Target, a putative GcrA cell cycle regulator from Alphaproteobacteria: MSWTEERIGKLRELWGQGMSASEIAELLGNVTRNAVIGKAHRLGLSGRPSPIKKKPTRGATILSLTERMCKWPVGDPKHPDFHFCGKPALPGMPYCAEHAALAYQPAKKREEERKFSVA

Starting nanobody, numbered sequentially along the chain: QVQLVESGGGLVQAGGSLRLSCAASGYTSSINIMGWFRQAPGKEREGVAAMYLASDATLYADSVKGRFTISRDKGKNTVYLQMDSLKPEDTATYYCAALRRISYYELSFHWGQGTQVTVSS

Structure prediction before any mutation:
Amino acid sequence: MSWTEERIGKLRELWGQGMSASEIAELLGNVTRNAVIGKAHRLGLSGRPSPIKKKPTRGATILSLTERMCKWPVGDPKHPDFHFCGKPALPGMPYCAEHAALAYQPAKKREEERKFSVA
Amino acid sequence: QVQLVESGGGLVQAGGSLRLSCAASGYTSSINIMGWFRQAPGKEREGVAAMYLASDATLYADSVKGRFTISRDKGKNTVYLQMDSLKPEDTATYYCAALRRISYYELSFHWGQGTQVTVSS
């Protein structure tokens, strides 16, 4: 399966949140863990010097999530370390600005237009 | 297409107990987390307790720790909330919630219709 712009954008986001390459491969589908690692390296996400981990925004648990928080998932909901982004969501949207851009990318609209079939 | 049906709400005196139950039906195979939220009039909805169905790990809001216990029937998508030592502040509509993964970046929250819990002083 090729690396579309949508899949690359998702990789950037998940990698930036600290999700493992194995989990990213499972979420993206049709790619191996090693393919994810290789693509991240080609995109410069892992860096060539020692990785310097930035502390991400603390997430929200399922219990602490409010209507005004970004509900973008981080991690595997089967595991207790699962959480949500938790940044302020845009008015009337389930996501913050960064995750809204990923969720509503033009590539998603282009695919619907190309394969347009009223469901 | 997940349906959540709550039961067990009612009126109880402070210090009393209630047990809520929530049964999930429909497309339940991808439900990963079930739990309870509550909303009092004029307040935002707040999380009360949750359980990760794969591991049985639990979470509780600080305001209910030691008084409420979430549990479930093994092998079923039914969760319970045992509420002991109830206080008037626990008065709210209690909603069952289920979280399932729909796709790559999309999760779905499913909500029951709610059951009223009223704790009189």

The site combines a hydrophobic patch on the target (Ile62, Leu63, Leu65, Trp72, Pro73, Phe82 and Phe84) with its loop from Gly75 to Pro80. The binder's CDR3 covers much of the patch, while CDR1 and CDR2 meet the loop. Nothing here is measured: all structures and effects on binding are a model's predictions.

The first variant, Ala50Trp with Leu99Lys and Arg101Trp, underperforms in silico. No reliable complex emerges. In the parent sequence, Leu99 lies against target Ile62, Phe82 and Phe84, an unwelcoming place for a charge. Tryptophan may also crowd target Leu63 at position 50, and cannot be expected to reproduce Arg101's hydrogen bond to the target's Gly75 backbone.

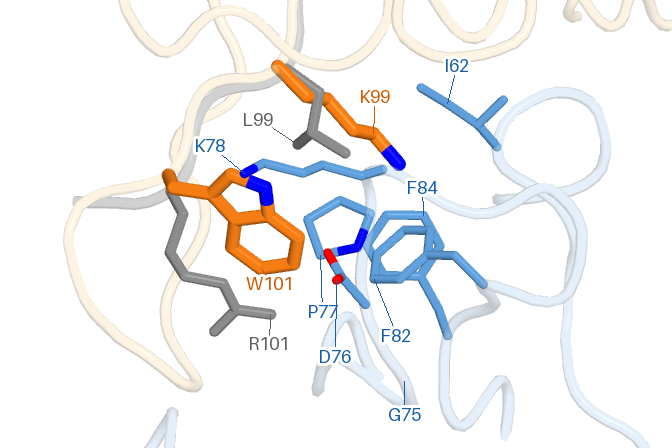
Arg101Trp and Leu99Lys on the parent pose near Ile62, Gly75 and Phe82, with old side chains gray, new ones orange and the target blue. In every panel, a dashed line is a polar contact in that particular model; the description keeps to bonds found in a majority of the models.

Asn32Lys, Ala57Ser and Leu59Pro together are disfavored by the calculation, which cannot place the binder with confidence. The original residues touch target Pro77, Pro80 and Leu63, respectively. Proline may distort the binder's strand, and Lys32 would bring positive charge near target Lys78.

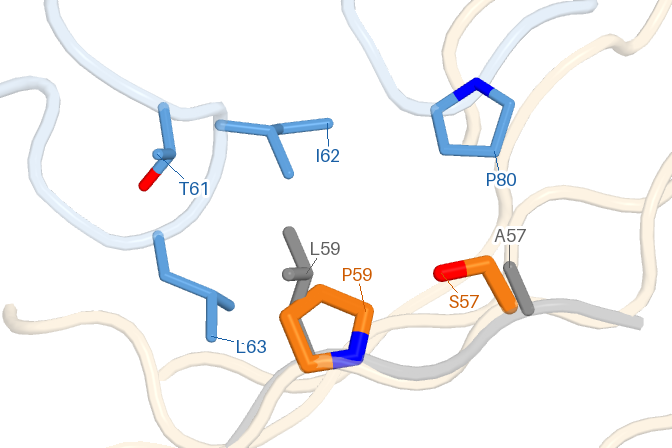
Leu59Pro and Ala57Ser on the parent pose, by target Leu63 and Pro80.

Pairing Ala50Thr with Tyr105Thr is predicted to be harmful. The binding mode becomes uncertain. Both mutations put a small polar side chain where the parent meets hydrophobic ones, target Leu63 and Trp72, which plausibly costs nonpolar contact.

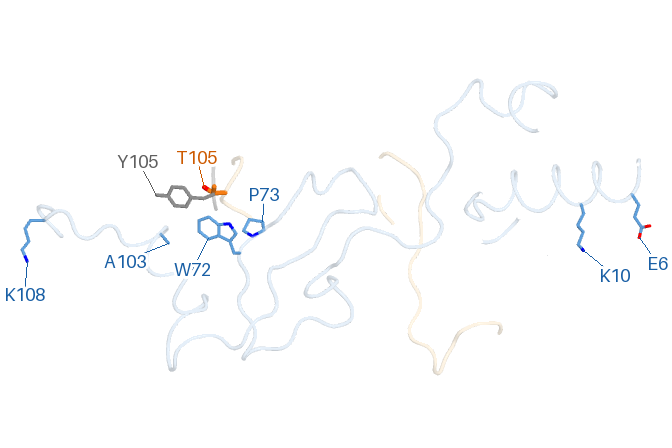
Tyr105Thr beside target Trp72, Pro73 and Ala103.

With Tyr52Glu and Ala57Tyr, the binder underperforms in silico and has no dependable placement. Binder Tyr52 rests on target His79 and Pro80, and Ala57 also meets Pro80. Glutamate removes a ring suited to that surface, while tyrosine at 57 may be too large.

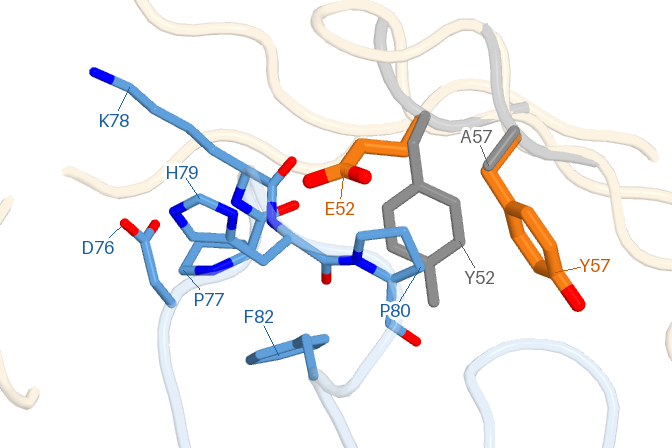
Tyr52Glu and Ala57Tyr on the parent pose, near target His79 and Pro80.

The combination of Tyr52Phe, Leu99Phe and Tyr104Ser is predicted to be harmless but no improvement. Binder Phe52 adds target Pro77 and Phe82 to its contacts, whereas Phe99 keeps only Ile62. Ser104 gives up target Lys10 and merely grazes Glu26, Leu27 and Pro73. Gains and losses may cancel, and the parent sequence stays.

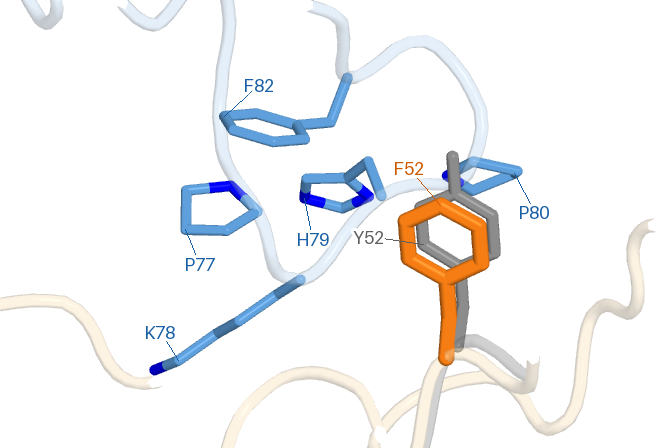
Tyr52Phe among target Pro77, His79, Pro80 and Phe82.

A variant carrying Asn32Asp, Tyr105Ile and Phe109Tyr outperforms the parent in silico. Binder Asp32 retains target Pro77 and forms a salt bridge with Lys78, and Ile105 reaches Ala103 as well as Trp72. Against that, Tyr109 only brushes the patch, and binder Ile33 and Leu99 lose some hydrophobic contact. The charge pair and the isoleucine's fit are plausible causes, though neither is isolated. All three mutations carry forward.

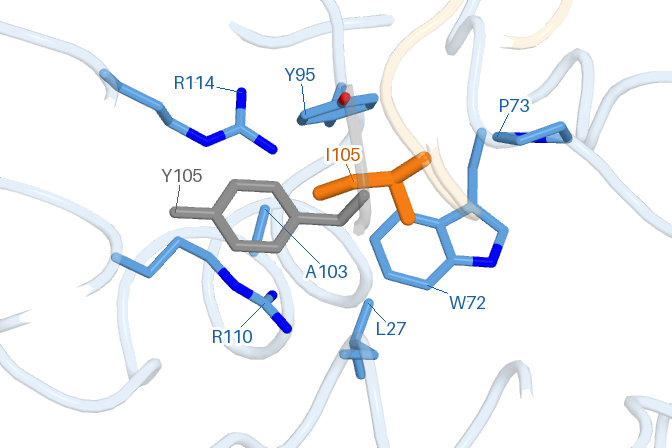
Tyr105Ile with target Trp72, Tyr95 and Ala103.

Adding Tyr52Phe and Ser55Glu is favored by the calculation. Binder Phe52 again extends to target Pro77 and Phe82, and Glu55 hydrogen-bonds to His79, which the short serine did not reach. Binder Ile33 and Leu99 also regain target Ile62. Phe52 appeared earlier without a net gain, but with different partners, so the credit cannot be divided. Both join the parent sequence.

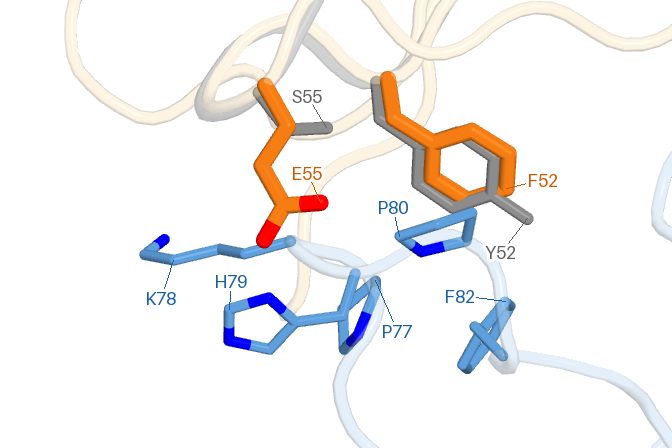
Tyr52Phe and Ser55Glu along the target's Pro77 to Pro80 stretch.

Leu99Ile with Leu107Val is predicted to be helpful. Binder Ile99 holds the same contact with target Ile62, while the smaller Val107 adds Phe82 to Pro73 and Phe84. Binder Ile105 gains a backbone hydrogen bond to target Tyr95, suggesting that the two β-branched residues let CDR3 settle more closely. Both are kept.

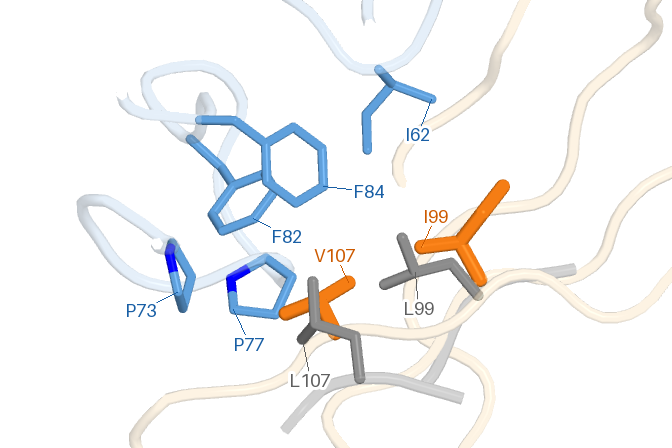
Leu107Val and Leu99Ile near target Ile62, Pro73 and Phe82, with the old binder overlaid.

Asp32Glu plus Tyr109Arg is strongly disfavored by the calculation. It yields no trustworthy complex. By now the parent's Tyr109 lies on target Ile62, Leu65 and Phe84 and hydrogen-bonds to the Ile62 backbone, so arginine would put a charge on a greasy surface. Glu32 keeps its charge, but its extra length may misplace the salt bridge to target Lys78.

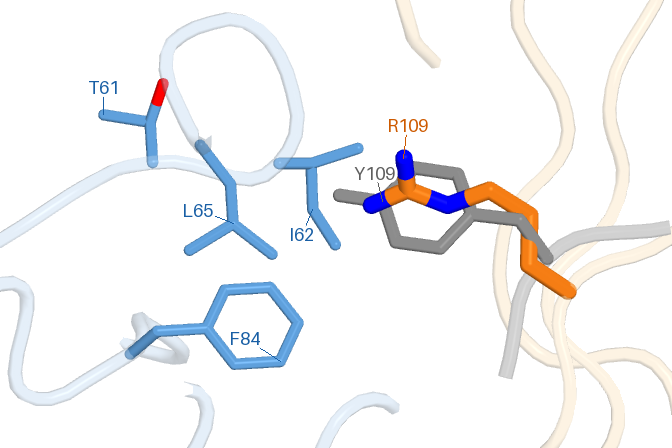
Tyr109Arg on the parent pose, facing target Ile62, Leu65 and Phe84.

The variant with Asp32Val and Ile33Glu underperforms by a wide margin in silico, leaving the pose unresolved. Valine cannot pair with target Lys78, and moving the acid to position 33 sets it against nonpolar Ile62 and Pro77. Either could account for the loss.

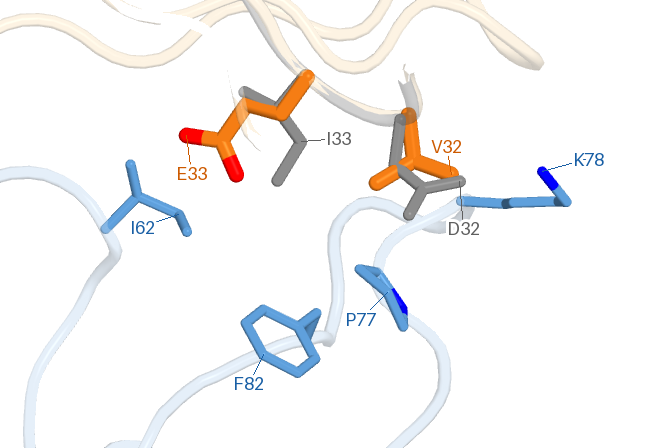
Ile33Glu and Asp32Val on the parent pose, by target Ile62, Pro77 and Lys78.

Leu59Met and Ile105Leu are together predicted to be very harmful. No convincing pose remains. Binder Leu59 touches target Leu63, and Ile105 fits against Trp72, Tyr95 and Ala103. Both replacements stay hydrophobic, so shape may matter, but the contacts do not explain so large a drop.

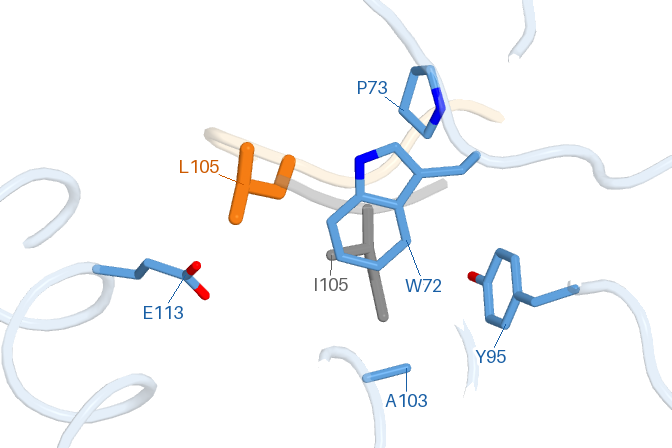
Ile105Leu on the parent pose, near target Trp72, Tyr95 and Ala103.

The calculation heavily disfavors Ile33Phe with Glu55Gln and settles on no clear complex. A phenyl ring may not fit where binder Ile33 meets target Ile62 and Pro77. Glutamine could still hydrogen-bond to target His79, though without glutamate's charge.

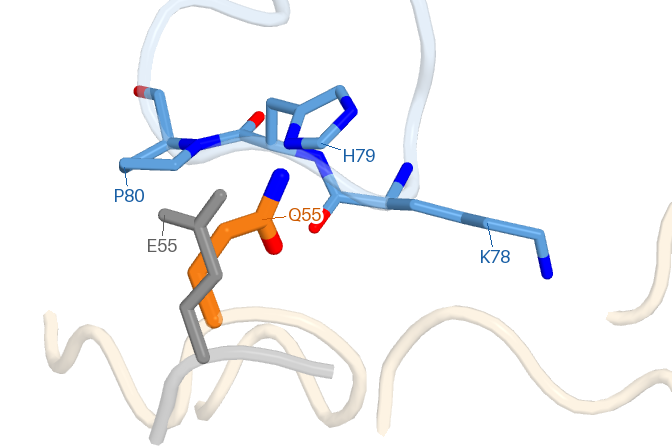
Glu55Gln on the parent pose, beside target Lys78, His79 and Pro80.

Combining Ile33Leu, Ala50Val and Tyr109Thr gives a variant that badly underperforms in silico. Its placement is unreliable. Threonine is probably too short to replace Tyr109 on the target's patch, valine may crowd target Leu63, and leucine changes the shape presented to Ile62 and Pro77.

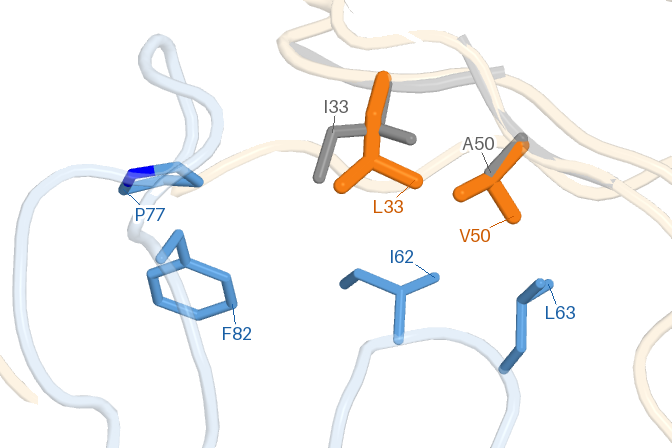
Ile33Leu and Ala50Val on the parent pose, near target Ile62, Leu63 and Pro77.

Ile99Ala with Tyr104Asn is predicted to be highly harmful, and the model finds no firm arrangement. Binder Tyr104 only skims target Pro73, so it has little direct contact to lose. Shortening Ile99 may leave a gap beside target Ile62 or remove support for CDR3.

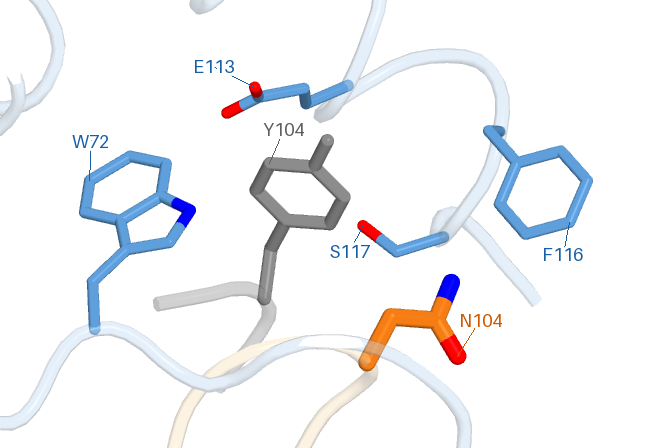
Tyr104Asn on the parent pose, with target Trp72, Glu113 and Phe116.

Ile99Leu paired with Tyr109Leu is sharply disfavored by the calculation. Binder Leu99 actually touches more of the target, adding Pro77, Phe82 and Phe84. Leu109, however, loses Phe84 and the hydrogen bond to the Ile62 backbone, and scarcely reaches Ile62 or Leu65. The backbone bond from binder Ile105 to target Tyr95 also disappears. Since earlier parents tolerated Leu99, losing the tyrosine is the likelier cause.

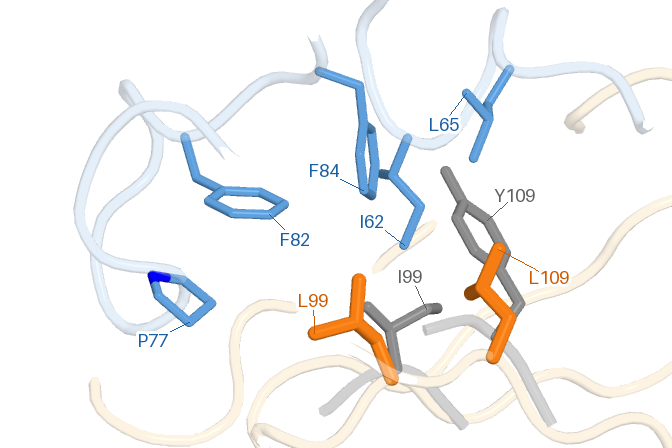
Tyr109Leu and Ile99Leu near target Ile62, Leu65 and Phe84, with the old binder overlaid.

Ile33Ala and Tyr104Ile together outperform the parent in silico. Binder Ala33 keeps only light contact with target Ile62 and Pro77, but Phe52 now reaches Ile62. Ile104 lies along a target helix at Glu23, Glu26 and Leu27, a surface the tyrosine left unused in the parent. That added contact may outweigh the smaller side chain at 33 and a new approach of binder Asp32 to the like-charged target Asp76. Both mutations enter the parent sequence.

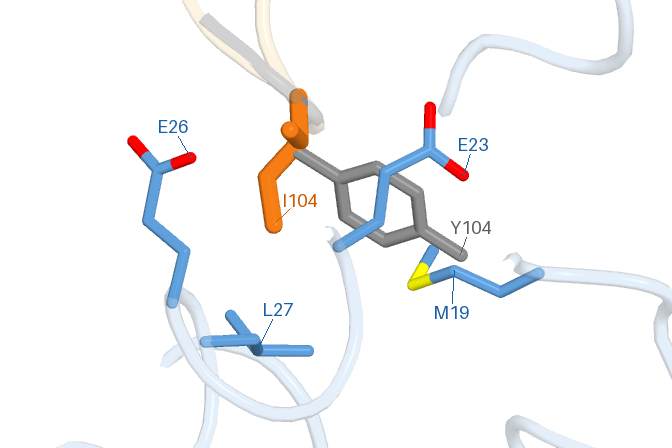
Tyr104Ile against target Glu23, Glu26 and Leu27, with the old binder overlaid.

Arg101Tyr, Ile105Val and Val107Pro as a set are predicted to be severely harmful. The binder shifts on the target. Tyr101 trades the hydrogen bond to target Gly75 for one to the Pro77 backbone and spreads over Ile62, Phe82 and Phe84. Val105 touches only target Pro94, abandoning Leu27, Trp72, Tyr95 and Ala103, while Pro107 moves toward Leu65 and Lys71. Binder Asp32 also loses contact with target Pro77 and Lys78. The new contacts apparently cannot make up for the displaced anchors.

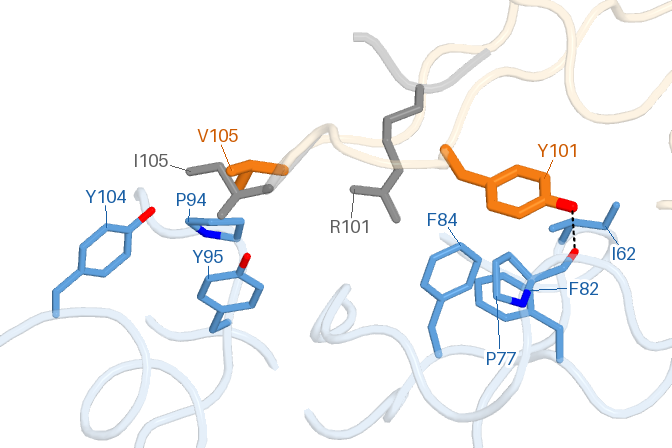
Arg101Tyr and Ile105Val near target Pro77, Phe82, Pro94 and Tyr95, with the old binder overlaid.

The best design is therefore the variant that introduced Ile33Ala and Tyr104Ile, which also carries Asn32Asp, Tyr52Phe, Ser55Glu, Leu99Ile, Tyr105Ile, Leu107Val and Phe109Tyr. It far outperforms the start in silico, although its predicted interface is only moderately confident.

Its sequence: QVQLVESGGGLVQAGGSLRLSCAASGYTSSIDAMGWFRQAPGKEREGVAAMFLAEDATLYADSVKGRFTISRDKGKNTVYLQMDSLKPEDTATYYCAAIRRISIIEVSYHWGQGTQVTVSS

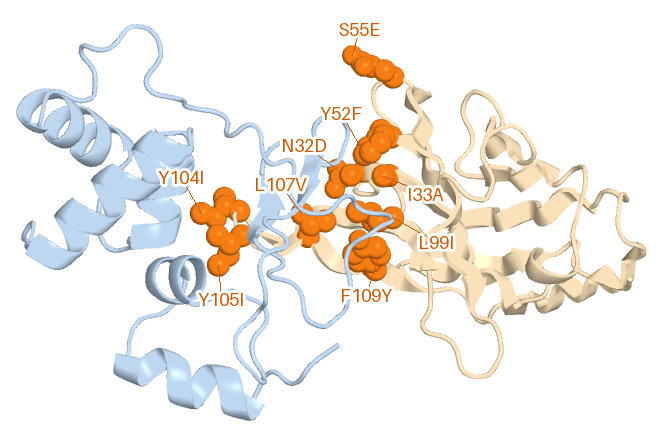
The final complex, with the target pale blue, the binder pale orange and side chains that differ from the start as orange spheres.

The predictions favor a binder that covers the target's hydrophobic surface with closely fitted side chains. In CDR3, that means Ile99 on target Ile62, Val107 on Pro73, Phe82 and Phe84, and an aromatic residue at 109, where tyrosine also bonds to the Ile62 backbone. Binder Ile104 and Ile105 extend the interface to the target's Glu23–Leu27 helix and to Trp72, Tyr95 and Ala103. Along the target's loop, the favored partners are Asp32 for Lys78, Phe52 for His79 and Pro80, and Arg101 for the Gly75 backbone. Binder Ala50 and Leu59 cover target Leu63, Ala57 meets Pro80, and alanine suffices at 33. Glu55 is less certain, since its bond to target His79 is not evident in the final model.

The calculations argue against charge at binder positions 33, 52, 99 and 109, extra bulk at 50 and 57, proline at 59 or 107, and even close substitutes for Ile105. Because every variant changes several residues at once, these preferences are inferences from combinations.